Tuning a minibinder against a Paenibacillus phosphatase

A glutamine in a short loop between two strands marked the site on this target, a probable 2-phosphosulfolactate phosphatase from Paenibacillus. Beside it lay a patch of valine, leucine and phenylalanine side chains, with charged residues in the surrounding loops. Every structure and outcome here was computed from models of the complex, and none was measured.

The target sequence: MQVDVIASVNEARAIELANRTVIVIDVLRATSTIITALAHGASGILPVETVQQAKQAARDGDITGGERNCKKIPGFDAGNSPFEYMGESVYGKRVVLTTSNGTRAIHKASKADVILAGAFLNASECARTAYQLRKDIAVLCAGTQDEFAFEDALCAGLIVAELFRLGRQEQEMRTNDLGSILVSAYRHHEGAIPEALLACSGGMRLAKLGYANDVEYCAGIDTVSVVPVWVQQMMLPFAT

The starting binder, 72 residues long: GLNYNVSKEEFREFLKDMFDFPEEFVEKFLEVYEKKGDEEDFRKVLEEYVKENPIDPDVFELIIKYIIEELQ

Computed backbone of the complex, before any changes:
């Protein structure tokens, strides 16, 4: 089984995604928010690339969610803080979500056989689900404004490490050079992930805007077991 | 068997909210609903769709599972 890490959406090529399971990662905050909303009973997440698409897609009973420049979109029900998706208000409702990077990353992965959403929150269950699909895997980091994001890469390192653990004594596991480096980077920060995320540029930007608690929450490892899967237009819970 | 605990209109809205099927195929799923079909009947509709719109086999089974769970 081959597991390749792709550092940002700009580096993703269709040939690298085809015939694979793609795990999309946007730790701060898009995939963490998607995972959290589904864990609290949202019926599904409709990720759209633009505010206008969100307005056009939204129906009575939907929750509109999203951000631009880390700020809630005016007139929307919620921003992109995972805490806004933890109440009974999300239960049984469709969430129409648009974010600066994460929703674009999901749509970029459209050539994949299967698309999963990963974060620290569901890292082990996400890795196990991808492993059981028996395809080669691409771990696609969303990045920030098409650039490398420390938190996404660190999470990718954890997911690669988990996939290698799952494959041990079962099959040969291989990764690219970026995957190998990022396993080492994850191991260096193991036991101090919240501190690492608060110190990185993405975490510092969110903390400056009053979202330090979001960063700490998103740094939680394996606190949620939901694995979102792309089904045509929706991120839905992968049913076991 | 399926209990059909939702109305036809509720099932139509479910299909439109959760999936991106052409209207032709939404109507074919609703024809199965009207006949109170079983899982295999819904599966045949999706198999017809896949002939022109390839879907990964694991995603195919997830779609069937979501449809069947809605009707239980």
């Amino acid at each position: 089984m081959q597991v390749d890490v792709i550092a940002s959406v700009n580096e993703a090529r269709a040939i690298e995604l085809a015939n694979r399971t793609v795990i999309v990662i946007d730790v701060l905050r898009a995939t963490s928010t998607i995972i959290t909303a589904l864990a609290h009973g949202a019926s599904g997440i409709l990720p759209v690339e633009t505010v206008q698409q969100a307005k056009q897609a939204a129906r009575d009973g939907d929750i509109t969610g999203g951000e631009r420049n880390c700020k809630k979109i005016p007139g929307f029900d919620a921003g992109n803080s995972p805490f806004e998706y933890m109440g009974e208000s999300v239960y049984g409702k469709r969430v129409v979500l648009t974010t600066s990077n994460g929703t674009r990353a999901i749509h970029k992965a459209s050539k994949a056989d299967v698309i999963l959403a990963g974060a620290f929150l569901n890292a082990s269950e996400c890795a196990r689900t991808a492993y059981q699909l028996r395809k080669d895997i691409a771990v696609l980091c969303a990045g920030t404004q098409d650039e490398f994001a420390f938190e996404d890469a660190l999470c990718a390192g954890l997911i690669v490490a988990e996939l290698f653990r799952l494959g041990r004594q079962e099959q040969e596991m291989r990764t690219n050079d970026l995957g190998s480096i990022l396993v080492s980077a994850y191991r260096h920060h193991e036991g101090a992930i919240p501190e690492a995320l608060l110190a990185c540029s993405g975490g510092m930007r969110l903390a400056k805007l009053g979202y330090a608690n979001d960063v700490e929450y998103c740094a939680g490892i394996d606190t949620v077991s939901v694995v979102p899967v792309w089904v045509q237009q929706m991120m839905l819970p992968f049913a076991t | 068997g399926l209990n059909y605990n939702v109305s036809k209109e509720e099932f139509r809205e479910f299909l439109k909210d959760m999936f991106d099927f052409p209207e032709e195929f939404v109507e074919k799923f609703l024809e199965v609903y009207e006949k109170k079909g079983d899982e295999e009947d819904f599966r045949k509709v999706l198999e017809e769709y896949v002939k022109e719109n390839p879907i990964d086999p694991d995603v195919f089974e997830l779609i069937i599972k979501y449809i069947i769970e809605e009707l239980q």

The end of the binder's first helix and the following loop met that glutamine, target Gln232, while its fourth helix lay across the hydrophobic patch. Each step was made from, and compared with, the best design so far, called the parent.

1. K65W replaced a lysine in the binder's fourth helix that rested against target Ala239. The change probably made little difference to predicted binding, and the starting design remained the parent. The tryptophan variant could not be placed reliably, so there was no evidence that the large ring had found a useful contact.

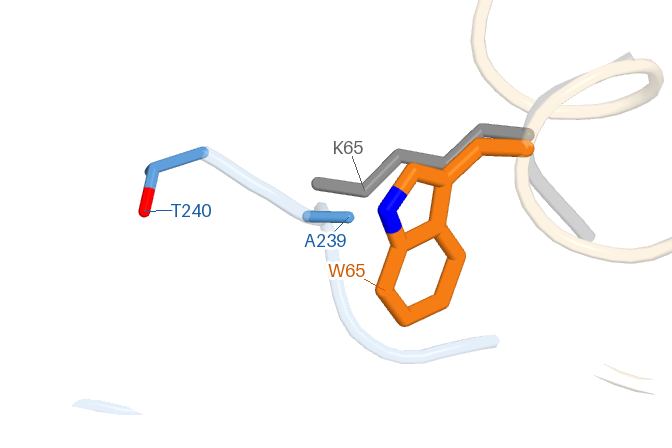
K65W beside target Ala239 and Thr240, with the old side chain in gray, the new one in orange and the target's residues in blue. Dashes in these pictures mark polar contacts in a single prediction; a bond that most other predictions lack is treated as absent in the text.

2. Y66I removed a fourth-helix tyrosine that lay on target Leu236 and hydrogen-bonded to the backbone of target Pro237. Honestly, the mutant looked like a step backward in the prediction, and it was dropped. Its position on the target was uncertain. Isoleucine has neither the ring nor the hydroxyl, and either loss could have mattered.

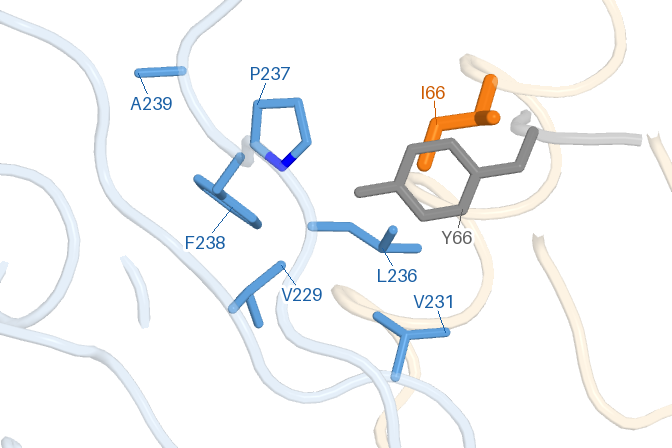
Y66I with target Leu236, Pro237 and their neighbors.

3. L62Y put an aromatic ring in place of a fourth-helix leucine that touched target Val229 and Phe238. Following this change, the complex was predicted to be less stable, so leucine stayed. No dependable binding arrangement emerged. Tyrosine may have been too bulky, or its hydroxyl too polar, for this hydrophobic spot.

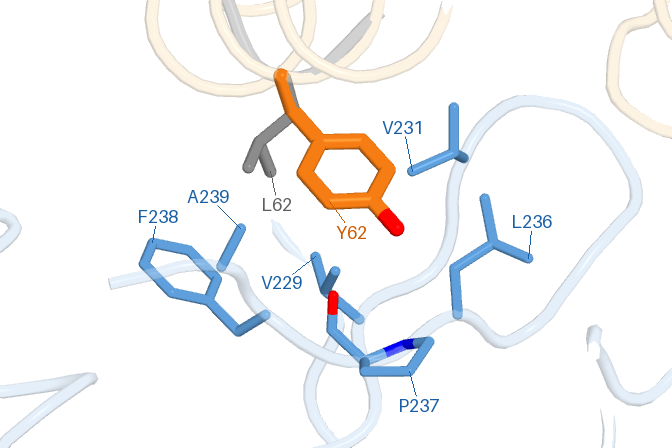
L62Y laid onto the parent's pose, near target Val229, Val231 and Phe238.

4. F19N changed a phenylalanine at the end of the binder's first helix, which leaned on target Val231 and made a backbone hydrogen bond with target Gln233. The change hurt predicted binding and was discarded. The model could not settle where the variant sat, but a small polar amide was presumably a poor cover for the valine.

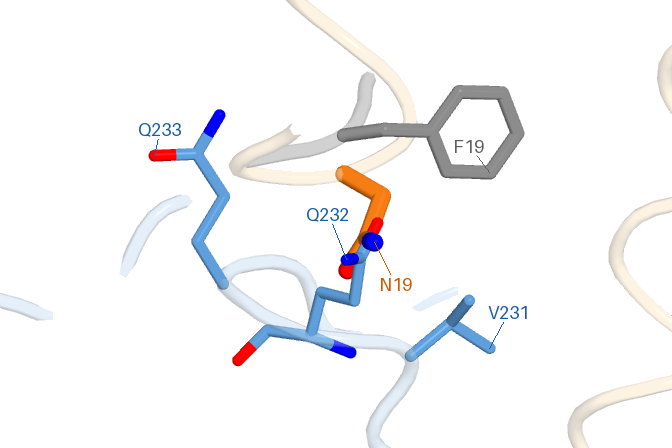
F19N superimposed on the parent's pose, with target Val231, Gln232 and Gln233.

5. Y66V returned to the binder tyrosine that contacted target Leu236 and the Pro237 backbone. Now, when it came to valine, modelled binding got worse, and tyrosine was retained. As with isoleucine, the placement was unreliable. Together the two results suggested that a short, branched side chain could not supply the tyrosine's reach or hydrogen bonding.

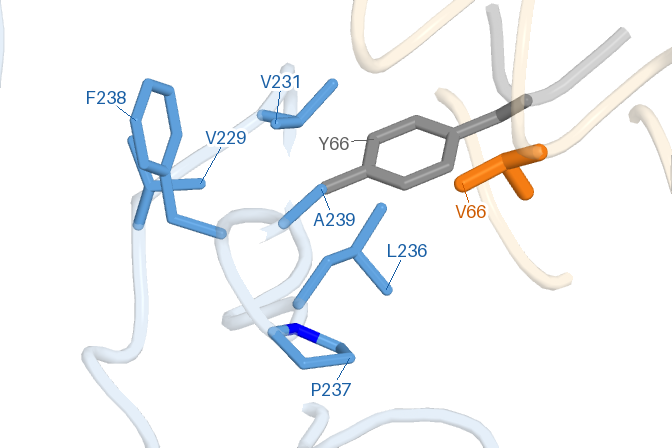
Y66V beside the target stretch from Leu236 to Ala239.

6. Y49F took the hydroxyl off a tyrosine in the binder's third helix that hydrogen-bonded to target Gln232. Bearing this substitution, the binder was expected to bind less strongly, and the parent stood. There was no trustworthy structure to inspect, so losing that hydrogen bond remained only a plausible explanation.

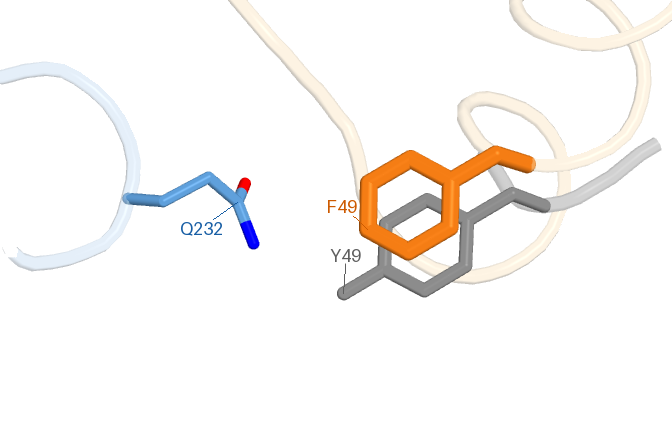
Y49F next to target Gln232.

7. D20T altered the loop after the binder's first helix, where aspartate made a backbone hydrogen bond with target Gln232 and touched target Gln233. By the prediction, it probably improved binding, and the variant became the parent. Threonine kept both contacts and also packed against Gln232, as binder Phe19 now did. An uncharged, branched residue may have fitted this turn more closely. Binder Tyr49 lost its hydrogen bond to the glutamine, so that bond was apparently dispensable here.

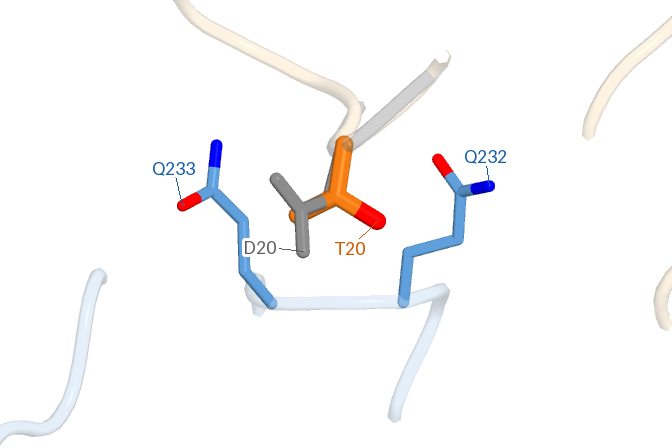
D20T at target Gln232 and Gln233.

8. L62F enlarged binder Leu62, which in the new parent rested on target Val229. Frankly, the modelled mutant looked like a setback, and it was not kept. The binder adopted a different pose, with the phenylalanine against target Val51, Lys55 and Phe76. As with tyrosine, the likely reading was that a ring did not suit the original location.

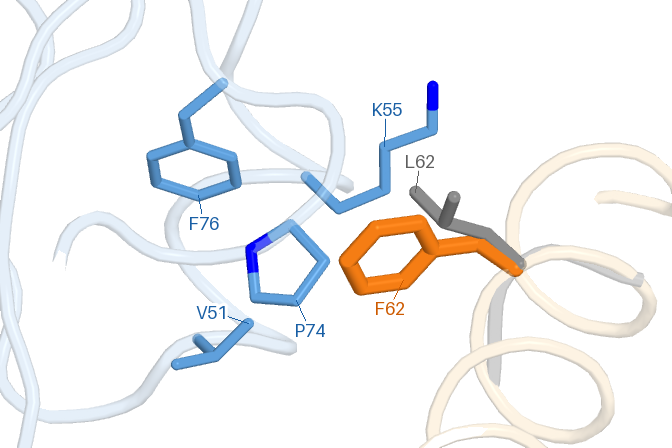
L62F with the parent binder laid onto the new pose, among target Val51, Lys55, Pro74 and Phe76.

9. L62M gave the same binder position, with its contact to target Val229, an unbranched side chain. Following the change, the computed complex was far less stable, and leucine again stayed. The variant had no well-defined placement. Since methionine is also hydrophobic, its length and flexibility were the more likely trouble.

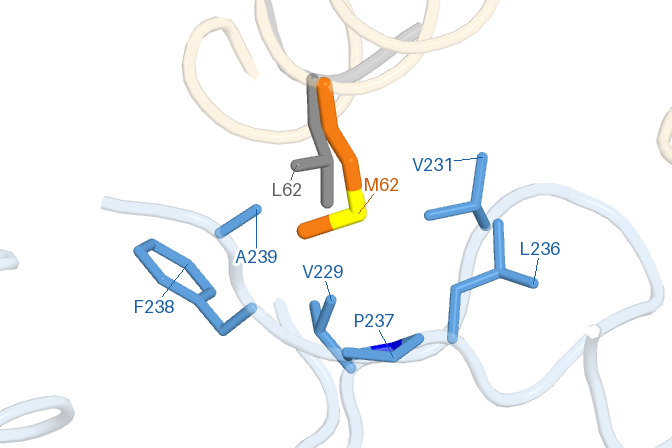
L62M overlaid on the parent's pose, with target Val229, Val231 and Phe238.

10. F21N replaced a binder loop phenylalanine that lay against target Gln232. The change badly hurt predicted binding and was rejected. No new contacts could be read with confidence. The ring may have provided a broad surface for the glutamine, or helped hold the binder's own loop in shape.

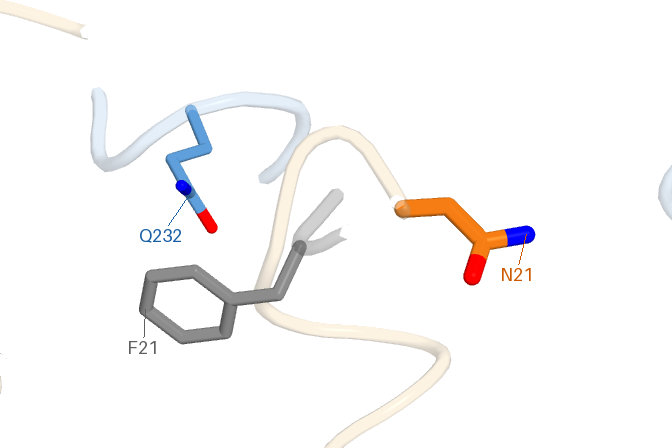
F21N mapped onto the parent's pose beside target Gln232.

11. D17H removed a first-helix aspartate that formed a salt bridge with target Arg59 and backbone hydrogen bonds with target Arg94 and Gln233. When it came to histidine, predicted binding got much worse, so aspartate remained. The geometry of the complex was left uncertain. A mostly neutral histidine could not offer the arginine a negative partner, which probably accounted for some of the loss.

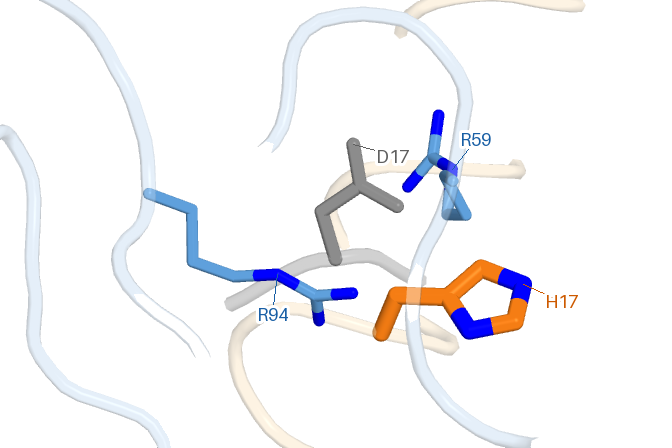
D17H with target Arg59 and Arg94.

12. T20V exchanged a hydroxyl for a methyl group on binder Thr20, which touched target Gln232 and Gln233 and made a backbone hydrogen bond with the former. Bearing valine, the binder was predicted to bind far less strongly, and threonine was kept. The variant found no convincing seat on the target. Because the two residues are so alike in shape, and aspartate had also served, this position seemed to need a polar group.

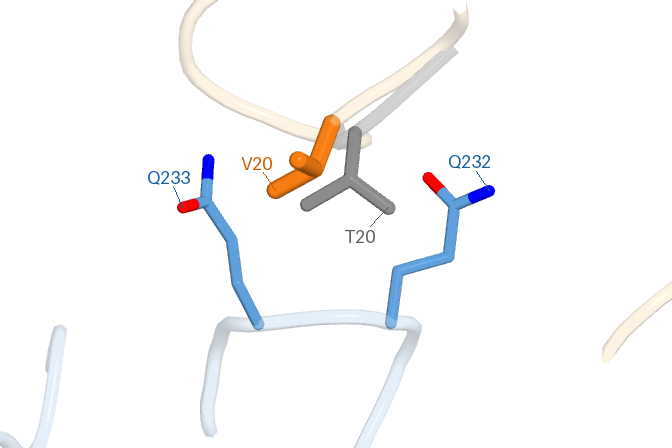
T20V laid onto the parent's pose at target Gln232 and Gln233.

13. L62I moved the branch point of the binder leucine that sat on target Val229. The change probably improved binding, according to the model, and was carried forward alongside D20T. Isoleucine reached target Val231 and Phe238 as well as Val229. Set against tyrosine, phenylalanine and methionine, this suggested that a compact, branched hydrocarbon fitted the patch best.

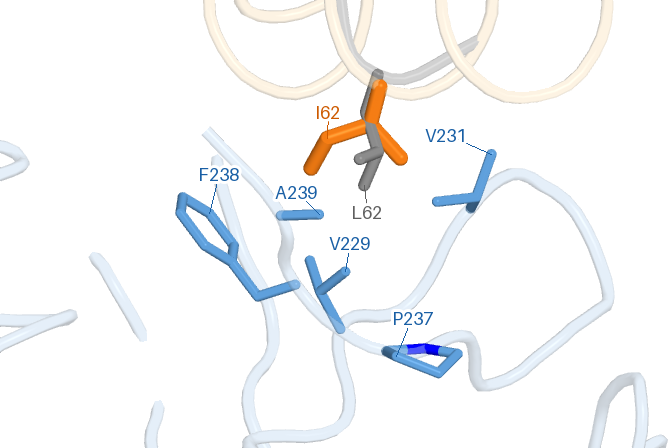
L62I among target Val229, Val231 and Phe238.

14. D58V replaced an aspartate early in the binder's fourth helix that lay against target Leu133. Honestly, this mutant looked like an improvement in the prediction, and it took over as parent. Valine kept that contact and added target Phe238, although binder Lys65 lost touch with target Ala239. The gain plausibly came from presenting hydrocarbon, in place of a charge, to nonpolar neighbors.

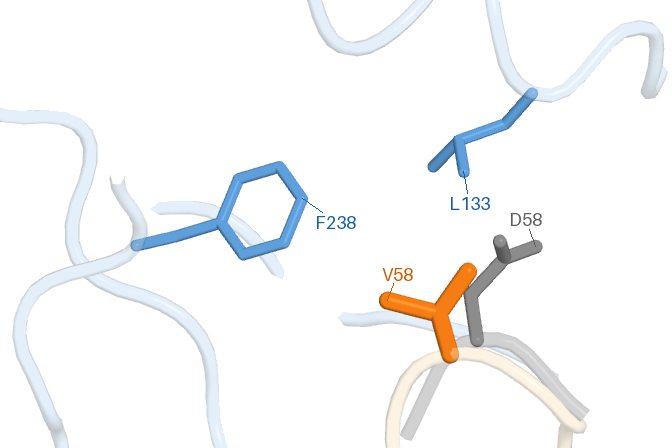
D58V with target Leu133 and Phe238.

15. E47K, V59I and I68V came together. Binder Val59, in the fourth helix, rested on target Val231, whereas binder Glu47 in the third helix and Ile68 in the fourth had no consistent contact with the target. Following these changes, the complex was predicted to be more stable, and all three passed into the parent. Binder Lys47 and Val68 still made no lasting contact, and Ile59 only grazed target Asp113, Val229, Trp230 and Val231. These contacts did not explain the gain, and no single change could be credited.

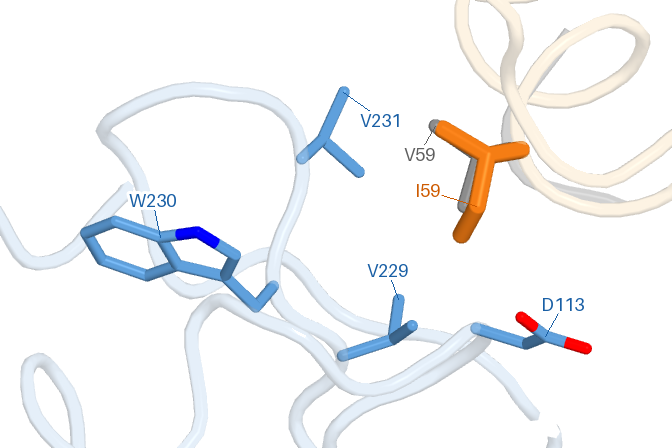
V59I near target Asp113, Val229, Trp230 and Val231.

16. F19M revisited binder Phe19, which by then lay against target Val231 and Gln232 and made a backbone hydrogen bond with target Gln233. The change helped predicted binding and was adopted. Methionine gave up those contacts for a backbone hydrogen bond with Gln232, and its neighbors changed partners. Binder Met18 left target Leu236 for Ser43 and Arg94, while binder Asp17 and Thr20 lost their backbone bonds with target Gln233 and Gln232, respectively. Binder Lys16 also came near the similarly charged target Arg59. A flexible residue that, unlike asparagine, stayed hydrophobic may have let the helix end resettle, though such mixed changes gave no clear explanation.

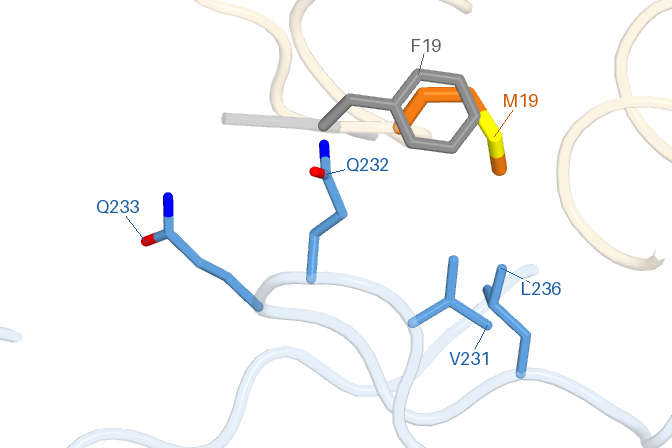
F19M with target Val231, Gln232, Gln233 and Leu236.

17. D56N, I62T and Y66F were combined. In the loop before the fourth helix, binder Asp56 formed a salt bridge with target Lys135 while touching the like-charged target Asp113. Binder Ile62 sat on target Val229 and Phe238, and binder Tyr66 met target Leu236 and the Pro237 backbone. When it came to this trio, modelled binding got far worse, and none was kept. Asn56 still touched Asp113 but had no salt bridge, Thr62 only brushed the hydrophobic patch, and Phe66 lay on Leu236 and Pro237 without the hydrogen bond. Binder Val58 also lost contact with target Val114. Any of these losses could have contributed, and their effects could not be separated.

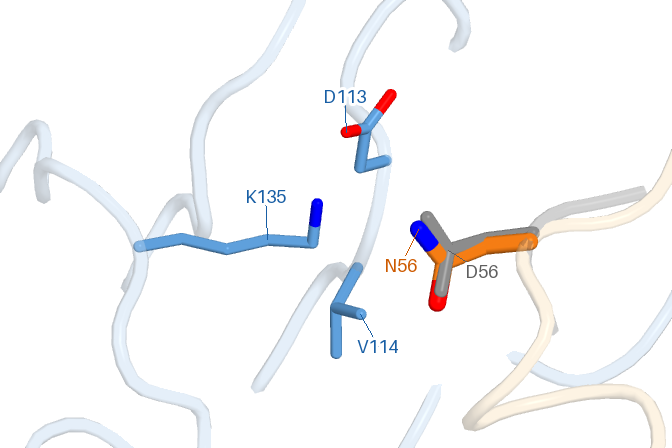
D56N beside target Asp113, Val114 and Lys135.

The best design was the one from step 16, carrying F19M, D20T, E47K, D58V, V59I, L62I and I68V. It was predicted to bind far better than the starting design, and its interface was modelled with confidence.

Its sequence: GLNYNVSKEEFREFLKDMMTFPEEFVEKFLEVYEKKGDEEDFRKVLKEYVKENPIDPVIFEIIIKYIVEELQ

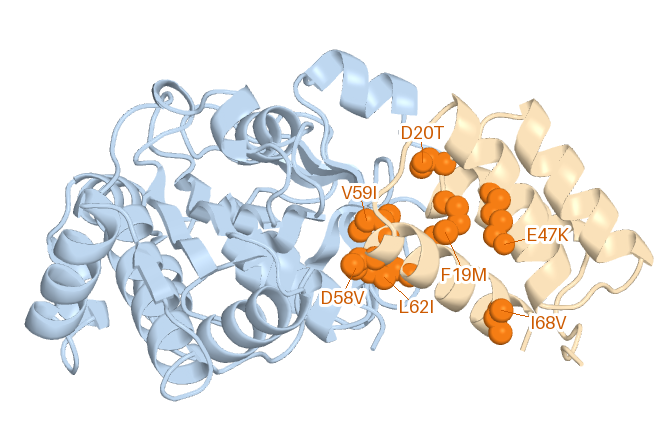
The whole final complex, with the target in pale blue, the binder in pale orange and the side chains that differ from the start as orange spheres.

Along the binder's fourth helix, the predictions favored compact, branched hydrophobic side chains. Binder Val58, Ile59, Ile62 and Ile63 together covered target Val114, Leu133, Val229, Val231 and Phe238. Position 58 did better with valine than with an acid, and position 62 preferred isoleucine to leucine, with aromatic rings and methionine best avoided. At binder position 66, tyrosine, which reached target Leu236 and the Pro237 backbone, was favored over isoleucine or valine.

Around target Gln232, the models preferred a binder with methionine at 19, a small polar threonine at 20, phenylalanine at 21 and tyrosine at 49. They also favored an aspartate at binder position 17 to pair with target Arg59, and perhaps another at 56 for target Lys135, though that one was never changed alone. The things to avoid on this side of the binder were asparagine at 19 or 21, histidine in place of the acid at 17, and removal of the hydroxyl at 20 or 49.